# Substitutions in an antibody Fv directed at ribosomal protein uL22

The target was large ribosomal subunit protein uL22 from Mycoplasma mobile, possibly a single domain of it: MESRATVKVQRISARKARLVADLIRYKSANDALSILYNTNKKASALFIKLLNSAVANAINNHGMNNEKLVVEKVLVNEGPTLKRFQPRSQGRAYSIFKRTSHLEIVLKEK

The starting binder was an antibody Fv: VH: DVQLQESGPSLVKPSQTLSLTCSVTGDSISSRLWSWIRKFPGNRLEYMGYVNSRGNAVYNPSLKSRISITRDTSKNQYYLDLNSVTTEDTATYYCANYPQAYWGQGTLVTVSA VL: DIVLTQSPATLSVTPGNSVSLSCRASQSLQFLVHWYQQKSHESPRLLIKFTDTLASGIPSRFSGSGSGTDFTLSINSVETEDFGMYFCQQVFTINRTFGGGTKLEIK

In silico complex, binder last:
């Protein structure tokens, strides 16, 4: 039995997100949360929110024991690249590309 | 709307088994998790356990040797059996979904000789 | 075993004023605390899930906060219908332990 949480179109590159994802994969949910709080990266805040959502789903939907939850999967997929134009002096603008990612955590009870 | 109703005896003798039924209307019991909670005299609440959507139960460890929670999907009911009761099991028993958003009215069960 | 200590045991308040009810845990619960209200002769009612998420149909004057070992239920501008018992519950372990409750009564 598994619990999932997914967020889409997050303003983080997949490469940067995967670095943090690798830190928490296969950890207990409690250890993963501790790792994320002690990791000073933009992706850590996103994964904290996502992990808490997956834990809440596990407890709320399946009655799982929080002490037995393990991060089975952490999925990072590339989302759309957002193109922005930033105005500059003399009427000139240039393109800024903002990568996004889709993030998913899957928990299971061991 | 989901509604829950406890039924069963109001008086049980010590050493007997306390058996309660929760009848659920407004949803299928196979779509949710279902709990038993009791309230002792003096406003102390105790979570007793639940049965999940696949019919497996999880119990409060303090009750594990005495408690059974089962269900009958054809009757849309789930059940509490508490063995070897004592006067300390006197309480108001509630059925509720998990997480406890919908509660029954509660039924007082007195354990007395 | 996890112990939840609610304080104060009784809180007297004049309607219209705001109050905060405390729940303190014997170990970290992260965010895994629920809050319930029980009025006289009624079944408990879920108010707050997971520290700060308002349950369906609960007025916005109720709110929750906290983390770790300290959790707070706040009621902004108490109404006469709010008087009764309030319980916190940990959902960190399968025991799902309740606190001893706080009675909110009219001053």
């Amino acid at each position: 039995m598994e619990s999932r949480a997914t967020v889409k179109v997050q303003r983080i590159s997949a490469r940067k997100a995967r670095l943090v994802a690798d830190l928490i994969r296969y950890k207990s949910a409690n250890d993963a949360l501790s790792i994320l709080y002690n990791t000073n990266k933009k992706a850590s805040a996103l994964f904290i929110k996502l992990l808490n959502s997956a834990v809440a789903n596990a407890i709320n939907n399946h009655g799982m024991n929080n002490e037995k939850l393990v991060v089975e999967k952490v999925l990072v997929n590339e989302g759309p690249t957002l193109k922005r134009f930033q105005p500059r002096s003399q009427g000139r603008a240039y393109s800024i590309f903002k990568r996004t990612s889709h993030l998913e955590i899957v928990l299971k009870e061991k | 709307d989901v509604q829950l109703q406890e039924s069963g005896p109001s008086l049980v003798k010590p050493s007997q088994t306390l058996s309660l039924t929760c009848s659920v209307t407004g949803d299928s019991i196979s779509s949710r998790l279902w709990s038993w909670i009791r309230k002792f005299p003096g406003n102390r609440l105790e979570y007793m356990g639940y049965v999940n959507s696949r019919g497996n139960a999880v119990y409060n460890p303090s009750l594990k040797s005495r408690i059974s929670i089962t269900r009958d999907t054809s009757k849309n009911q789930y059940y509490l059996d508490l063995n070897s009761v004592t006067t300390e099991d006197t309480a108001t028993y509630y059925c509720a979904n998990y997480p406890q958003a919908y509660w029954g009215q509660g039924t007082l069960v007195t354990v007395s000789a | 075993d996890i112990v939840l200590t609610q304080s104060p045991a009784t809180l007297s308040v004049t309607p219209g004023n705001s109050v905060s009810l405390s729940c303190r845990a014997s170990q970290s619960l992260q965010f895994l605390v629920h809050w319930y209200q029980q009025k006289s002769h009624e079944s408990p009612r879920l108010l707050i899930k997971f520290t700060d998420t308002l349950a369906s149909g609960i007025p916005s004057r109720f709110s929750g906060s906290g983390s770790g070992t300290d959790f707070t239920l706040s009621i902004n501008s108490v109404e006469t219908e709010d008087f009764g018992m309030y319980f916190c519950q940990q959902v960190f372990t399968i025991n799902r332990t309740f606190g001893g409750g706080t009675k909110l009564e009219i001053k």

Binder residues carry H: for the heavy chain or L: for the light chain and are numbered sequentially along each chain. Target residues have no prefix.

The site comprised the helical stretch from N52 to H62, the loop G63, M64 and N65, and the helical residues N66, E67, N30 and L33. It offered hydrophobic side chains at V55, A56 and I59, bordered by polar groups.

All structures and binding outcomes here are predictions, with no experimental measurements behind them. Each candidate was made from, and compared with, the best design so far, called the parent sequence.

## H:R32K

H:R32, in CDR-H1, had no steady contact with the target. Carrying H:R32K, the binder was predicted to bind about as well as the parent sequence. Lysine made no steady contact either, so exchanging one positive side chain for another probably mattered little here. The substitution was not kept.

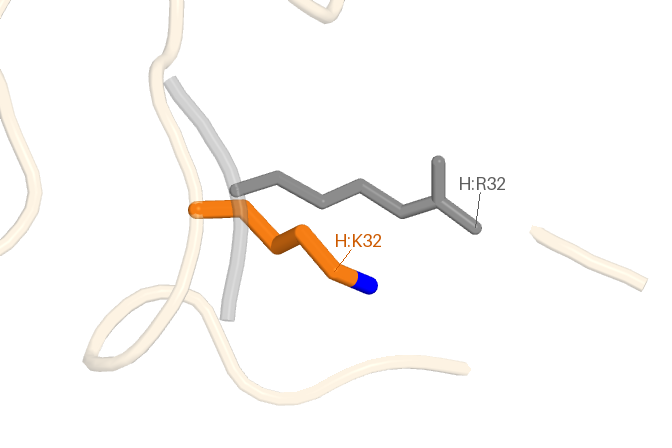
H:R32K, with no target residue near enough to draw; close-ups show the old side chain in gray, the new in orange and target residues in blue. Here and below, any dashes link polar atoms that lie close in one sampled model; some don't hold up in repeat predictions, and the text doesn't count them.

## L:L32Y

L:L32, in CDR-L1, lay against V55, I59 and N66. For the L:L32Y variant, the modelled interface bound far worse, and the parent sequence stayed. The complex could not be modelled reliably, so the new contacts were unknown. A bulky phenol ring may not have fitted the space that leucine filled.

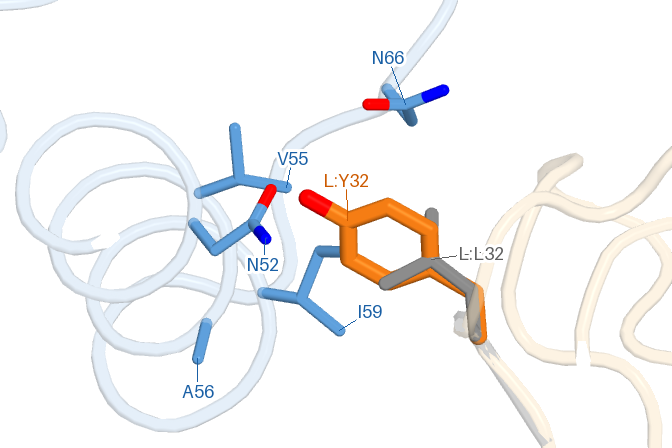
L:L32Y laid onto the parent's pose, with N52, V55, A56, I59 and N66.

## H:Y50G and L:T93I

H:Y50, in CDR-H2, rested on G63 and hydrogen-bonded to its backbone, while L:T93, in CDR-L3, only grazed N65 and E67. As a variant of the parent sequence, the pair was predicted to be a much weaker binder and was dropped. No dependable pose emerged. Glycine removes both the ring and its hydroxyl, a plausible cause, but the effect of L:T93I could not be separated.

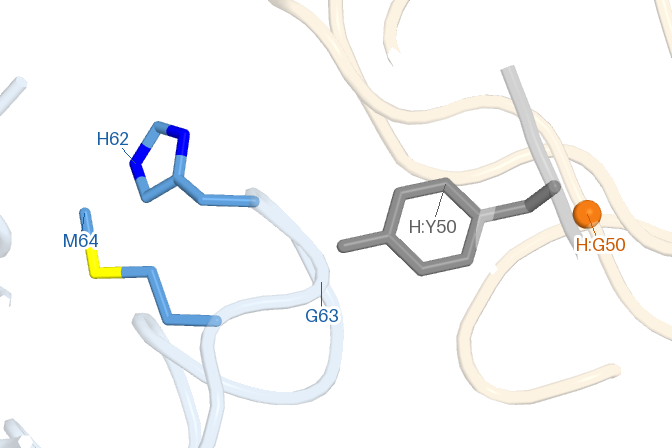
H:Y50G, with H62, G63 and M64.

## H:R54P and L:F50L

H:R54, in CDR-H2, touched M1, and L:F50, in CDR-L2, covered A56, I59 and N60. With both substitutions, the binder was expected to be weaker than the parent sequence, which was retained. Its placement on the target was uncertain. Proline might have distorted CDR-H2, or leucine might have covered the helix less well than a flat ring.

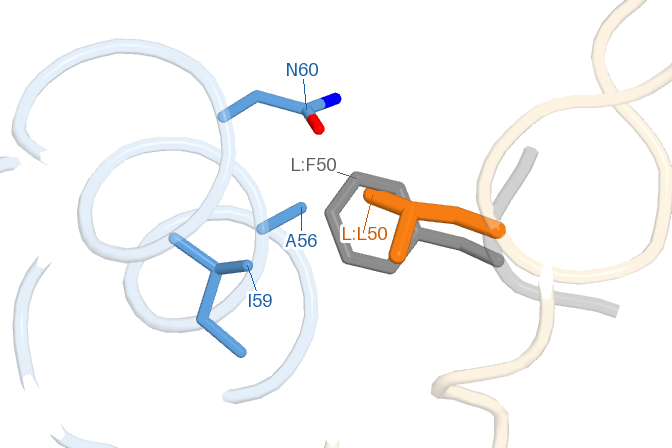
L:F50L, with A56, I59 and N60.

## L:F31Y and L:F92S

L:F31, in CDR-L1, contacted N52, V55 and A56, and L:F92, in CDR-L3, contacted N66 and E67. For this candidate, computed binding was far worse, and neither substitution was kept. There was no trustworthy pose to inspect. Serine gave up a broad contact surface and tyrosine added a hydroxyl near hydrophobic residues; either could have been costly.

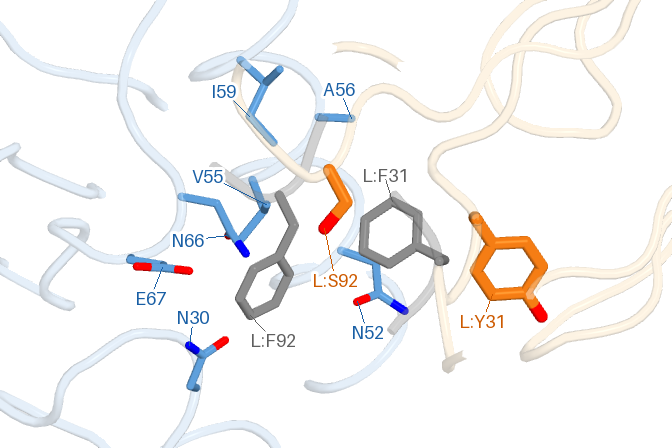
L:F31Y and L:F92S, with N30, N52, V55, A56, I59, N66 and E67.

## L:R96M

L:R96, in CDR-L3, hydrogen-bonded to the backbone of G63 and M64. As a variant of the parent sequence, L:R96M was a much weaker predicted binder and was discarded. The model found no convincing arrangement of the complex. Methionine is long and flexible but cannot donate side-chain hydrogen bonds, so the loop's carbonyls probably lost their partner.

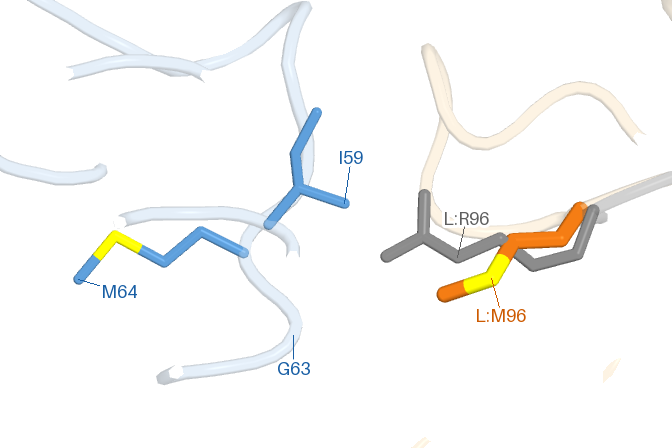
L:R96M laid onto the parent's pose, with I59, G63 and M64.

## H:Y98L and L:V91F

H:Y98, in CDR-H3, touched I59, N60 and G63, and L:V91, in CDR-L3, also met I59. Carrying both substitutions, the binder was predicted to be far weaker, so the parent sequence stood. The pose was unresolved. Losing a ring on one side of I59 and adding one on another may have spoiled the fit, though neither change was isolated.

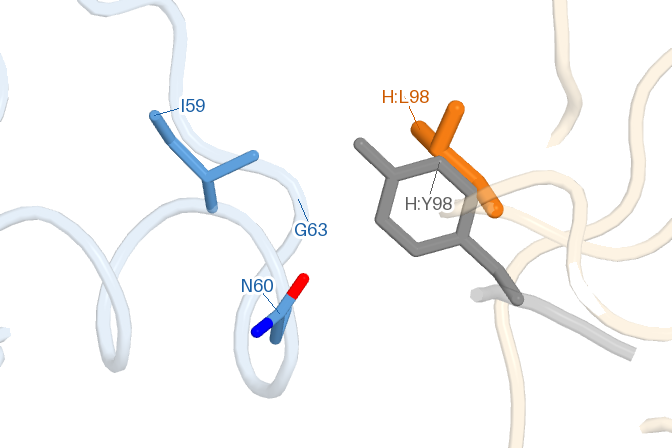
H:Y98L, with I59, N60 and G63.

## L:Q30T and L:I94Q

L:Q30, in CDR-L1, hydrogen-bonded to N30 and touched L33, while L:I94, in CDR-L3, lay against N65. For this variant, the modelled interface bound better, and it became the parent sequence.

L:T30 kept the L33 contact without the hydrogen bond, and L:Q94 still met N65. L:F92 gained a contact with N30, and H:Y98 lost its contact with G63. The shorter threonine may have made room for L:F92, and glutamine may have suited the polar N65 better than isoleucine did. The credit belonged to the pair.

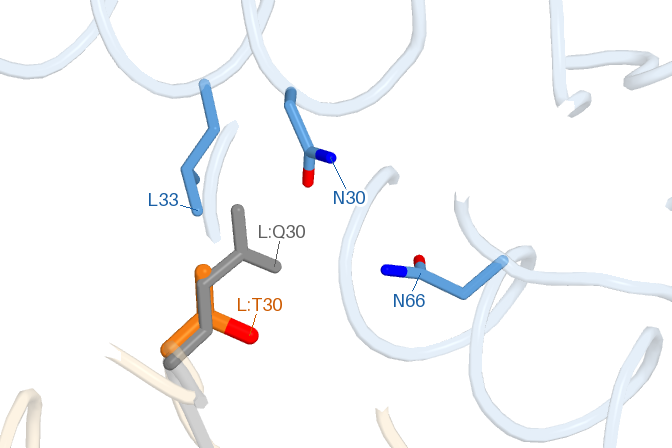
L:Q30T, with N30, L33 and N66.

## H:Q100D and L:R96E

H:Q100, in CDR-H3, had no steady target contact, and L:R96 now only brushed I59, G63 and M64. As a variant of the new parent sequence, this candidate was computed to bind far more weakly and was set aside. It could not be positioned with confidence. Glutamate, like methionine earlier, offers no side-chain donor to backbone carbonyls, and its negative charge may repel them. The aspartate could also have contributed.

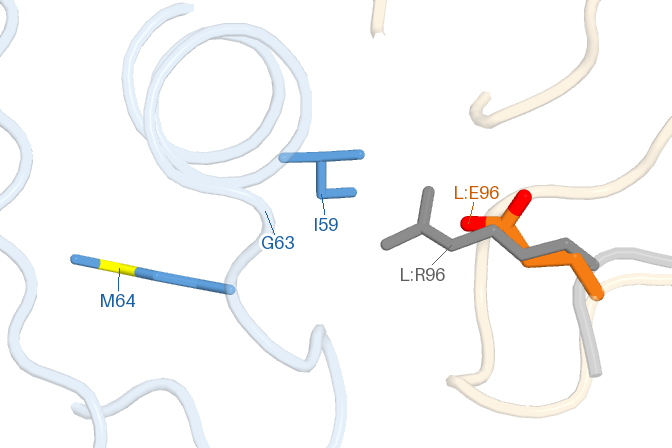
L:R96E laid onto the parent's pose, with I59, G63 and M64.

## L:F92L

In the parent sequence, L:F92 rested against N30. Carrying L:F92L, the binder was expected to be much weaker, and phenylalanine stayed. No reliable pose was obtained. Since leucine is also hydrophobic, the result suggested that the size or flat shape of the ring mattered.

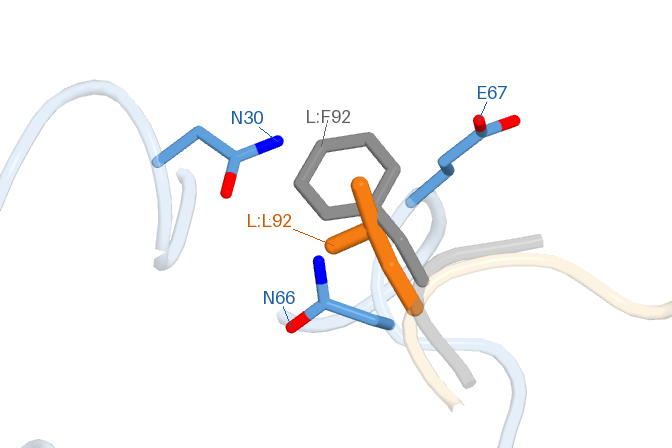
L:F92L, with N30, N66 and E67.

## H:Y98L and L:F92L

H:Y98 contacted I59, and L:F92 contacted N30. For the double-leucine variant, predicted binding was far worse, leaving the parent sequence unchanged. The new contacts could not be established. L:F92L alone had already caused a large drop, so this candidate revealed little about leucine at H:98.

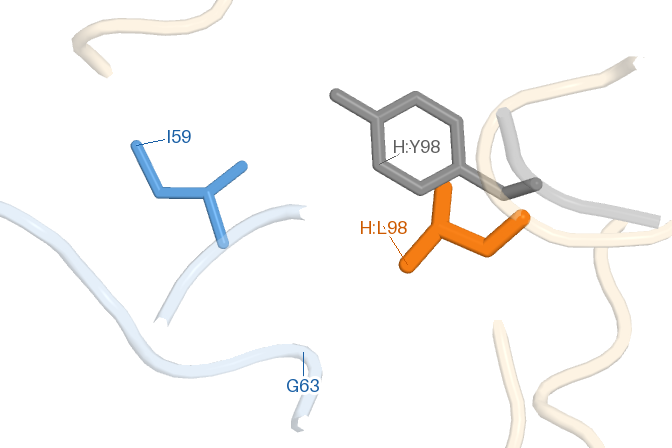
H:Y98L, with I59 and G63.

## H:Y98H

H:Y98 lay against I59. As a variant of the parent sequence, H:Y98H was a stronger predicted binder and was carried forward. Histidine hydrogen-bonded to the I59 backbone and touched N60, while L:F92 gained a backbone hydrogen bond to N66. The smaller ring, with its polar nitrogens, may have reached a backbone group that tyrosine could not engage.

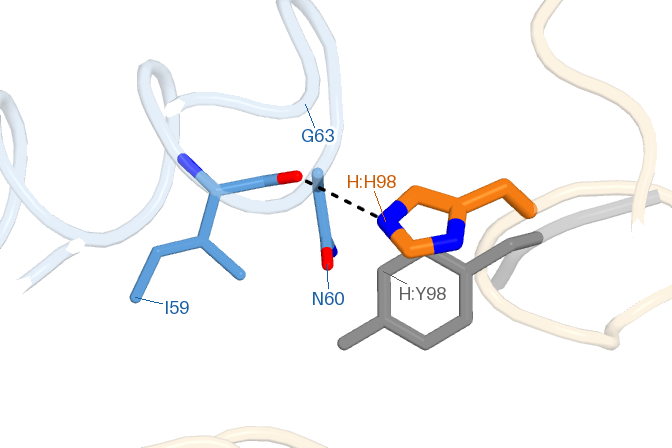
H:Y98H, with I59, N60 and G63.

## L:F92K

L:F92 now combined its N30 contact with the backbone hydrogen bond to N66. Carrying L:F92K, the binder was predicted to be far weaker than the parent sequence, and the change was rejected. Lysine only skimmed N30, N65, N66 and E67, forming no steady salt bridge with the glutamate. A flexible charged chain apparently could not replace the ring.

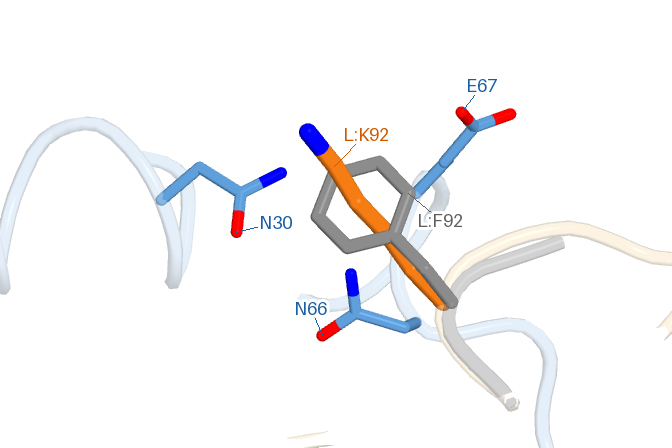
L:F92K, with N30, N66 and E67.

## L:L32K

L:L32 still sat against V55, I59 and N66. For the L:L32K variant, the computed interface bound far worse, so leucine remained. The model did not settle on a credible pose. Lysine would have placed a longer, charged side chain against V55 and I59, which probably could not compensate for its loss of hydration.

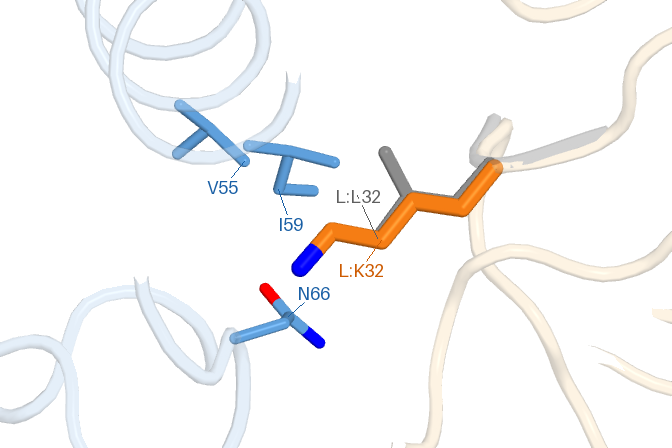
L:L32K laid onto the parent's pose, with V55, I59 and N66.

## H:P99A

H:P99, in CDR-H3, touched N60. As a variant of the parent sequence, H:P99A was predicted to be a stronger binder and became the new parent. Alanine kept the N60 contact, L:F92 gained one with E67, and L:F50 lost one with I59. Removing proline's backbone constraint may have let the loop settle differently, though the contacts did not clearly explain the gain.

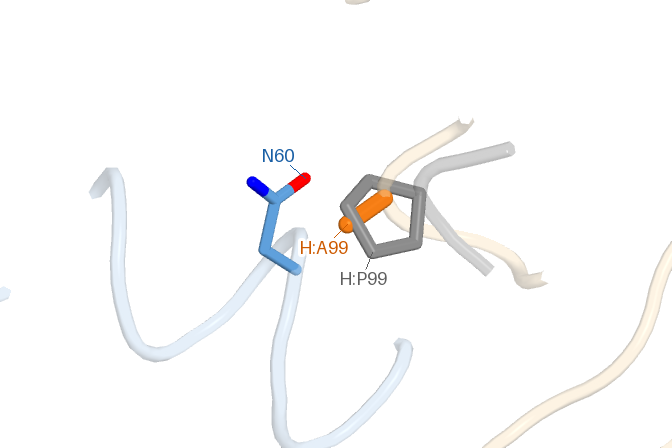
H:P99A, with N60.

## L:L32F and L:F92Y

L:L32 contacted V55, I59 and N66, while L:F92 touched N30 and E67 and made a backbone hydrogen bond to N66. Carrying both substitutions, the binder was expected to be much weaker, and the parent sequence was kept.

L:F32 met the same residues as leucine, but its neighbour L:F31 lost V55. L:Y92 hydrogen-bonded to N30 without retaining the earlier contacts of L:F92. Extra bulk at either position could have shifted the light chain.

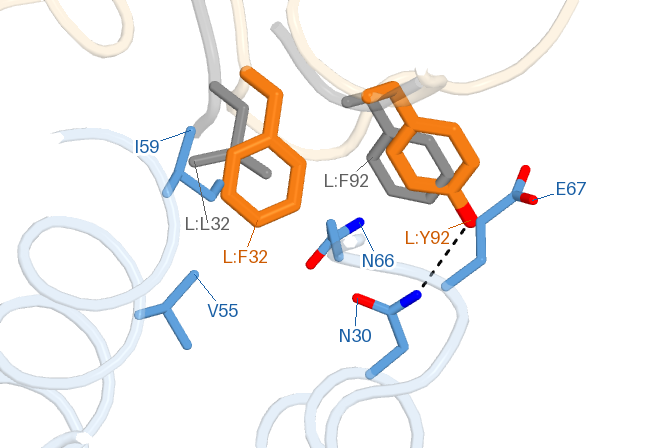
L:L32F and L:F92Y, with N30, V55, I59, N66 and E67.

## H:I29V and L:F92Y

H:I29, in CDR-H1, had no steady target contact, and L:F92 engaged N30, N66 and E67 as before. For this variant, the modelled interface bound about as well as that of the parent sequence, which stayed in place.

H:V29 made no steady contact either. L:Y92 preserved the phenylalanine's contacts and added a hydrogen bond to N30, with no evident net benefit. Tyrosine therefore seemed tolerated, pointing to L:L32F, alone or in combination, as the likelier problem in the previous candidate.

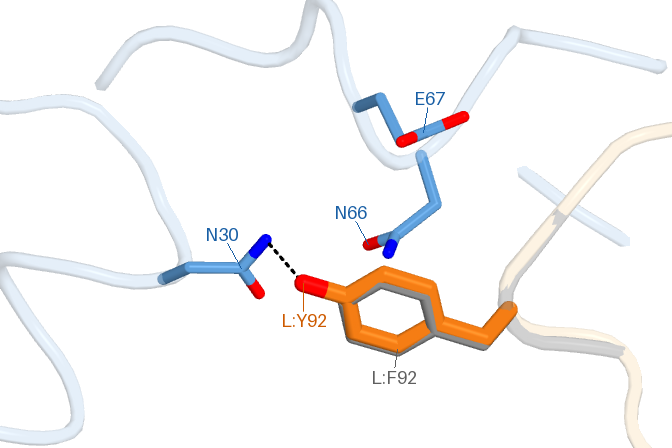
L:F92Y, with N30, N66 and E67.

## The best design and what the target wanted

The best design carried L:Q30T, L:I94Q, H:Y98H and H:P99A: VH: DVQLQESGPSLVKPSQTLSLTCSVTGDSISSRLWSWIRKFPGNRLEYMGYVNSRGNAVYNPSLKSRISITRDTSKNQYYLDLNSVTTEDTATYYCANHAQAYWGQGTLVTVSA VL: DIVLTQSPATLSVTPGNSVSLSCRASQSLTFLVHWYQQKSHESPRLLIKFTDTLASGIPSRFSGSGSGTDFTLSINSVETEDFGMYFCQQVFTQNRTFGGGTKLEIK

It was predicted to bind far better than the starting Fv, and its interface was modelled with confidence.

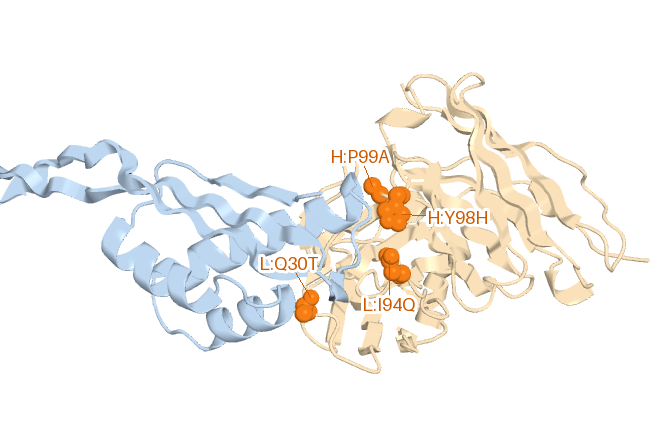
The whole final complex, with the target in pale blue, the binder in pale orange and side chains that differ from the start as orange spheres.

The predictions favored a close-fitting hydrophobic surface along the helix. L:L32 met V55, I59 and N66, flanked by L:F31 at N52 and V55 and by L:F50 at A56 and N60. Leucine was preferred at L:32, where every variant with a ring or a charge fared much worse. At L:92, beside N30, N66 and E67, the preference was for an aromatic ring, either phenylalanine or apparently tyrosine.

Around this core, the predictions favored H:Y50 hydrogen-bonding to the G63 backbone, a small alanine at H:99 against N60, and the polar pair L:T30 and L:Q94 beside L33 and N65. Histidine at H:98 and arginine at L:96 were also preferred, although neither was among the final model's steady contacts.

The changes to avoid, by these predictions, were bulk or charge at L:32, non-aromatic residues at L:92 and loss of the arginine at L:96. Replacing H:Y50, L:F31, L:F50 or L:V91 also looked risky, but each was changed only alongside another substitution, so that evidence was weaker.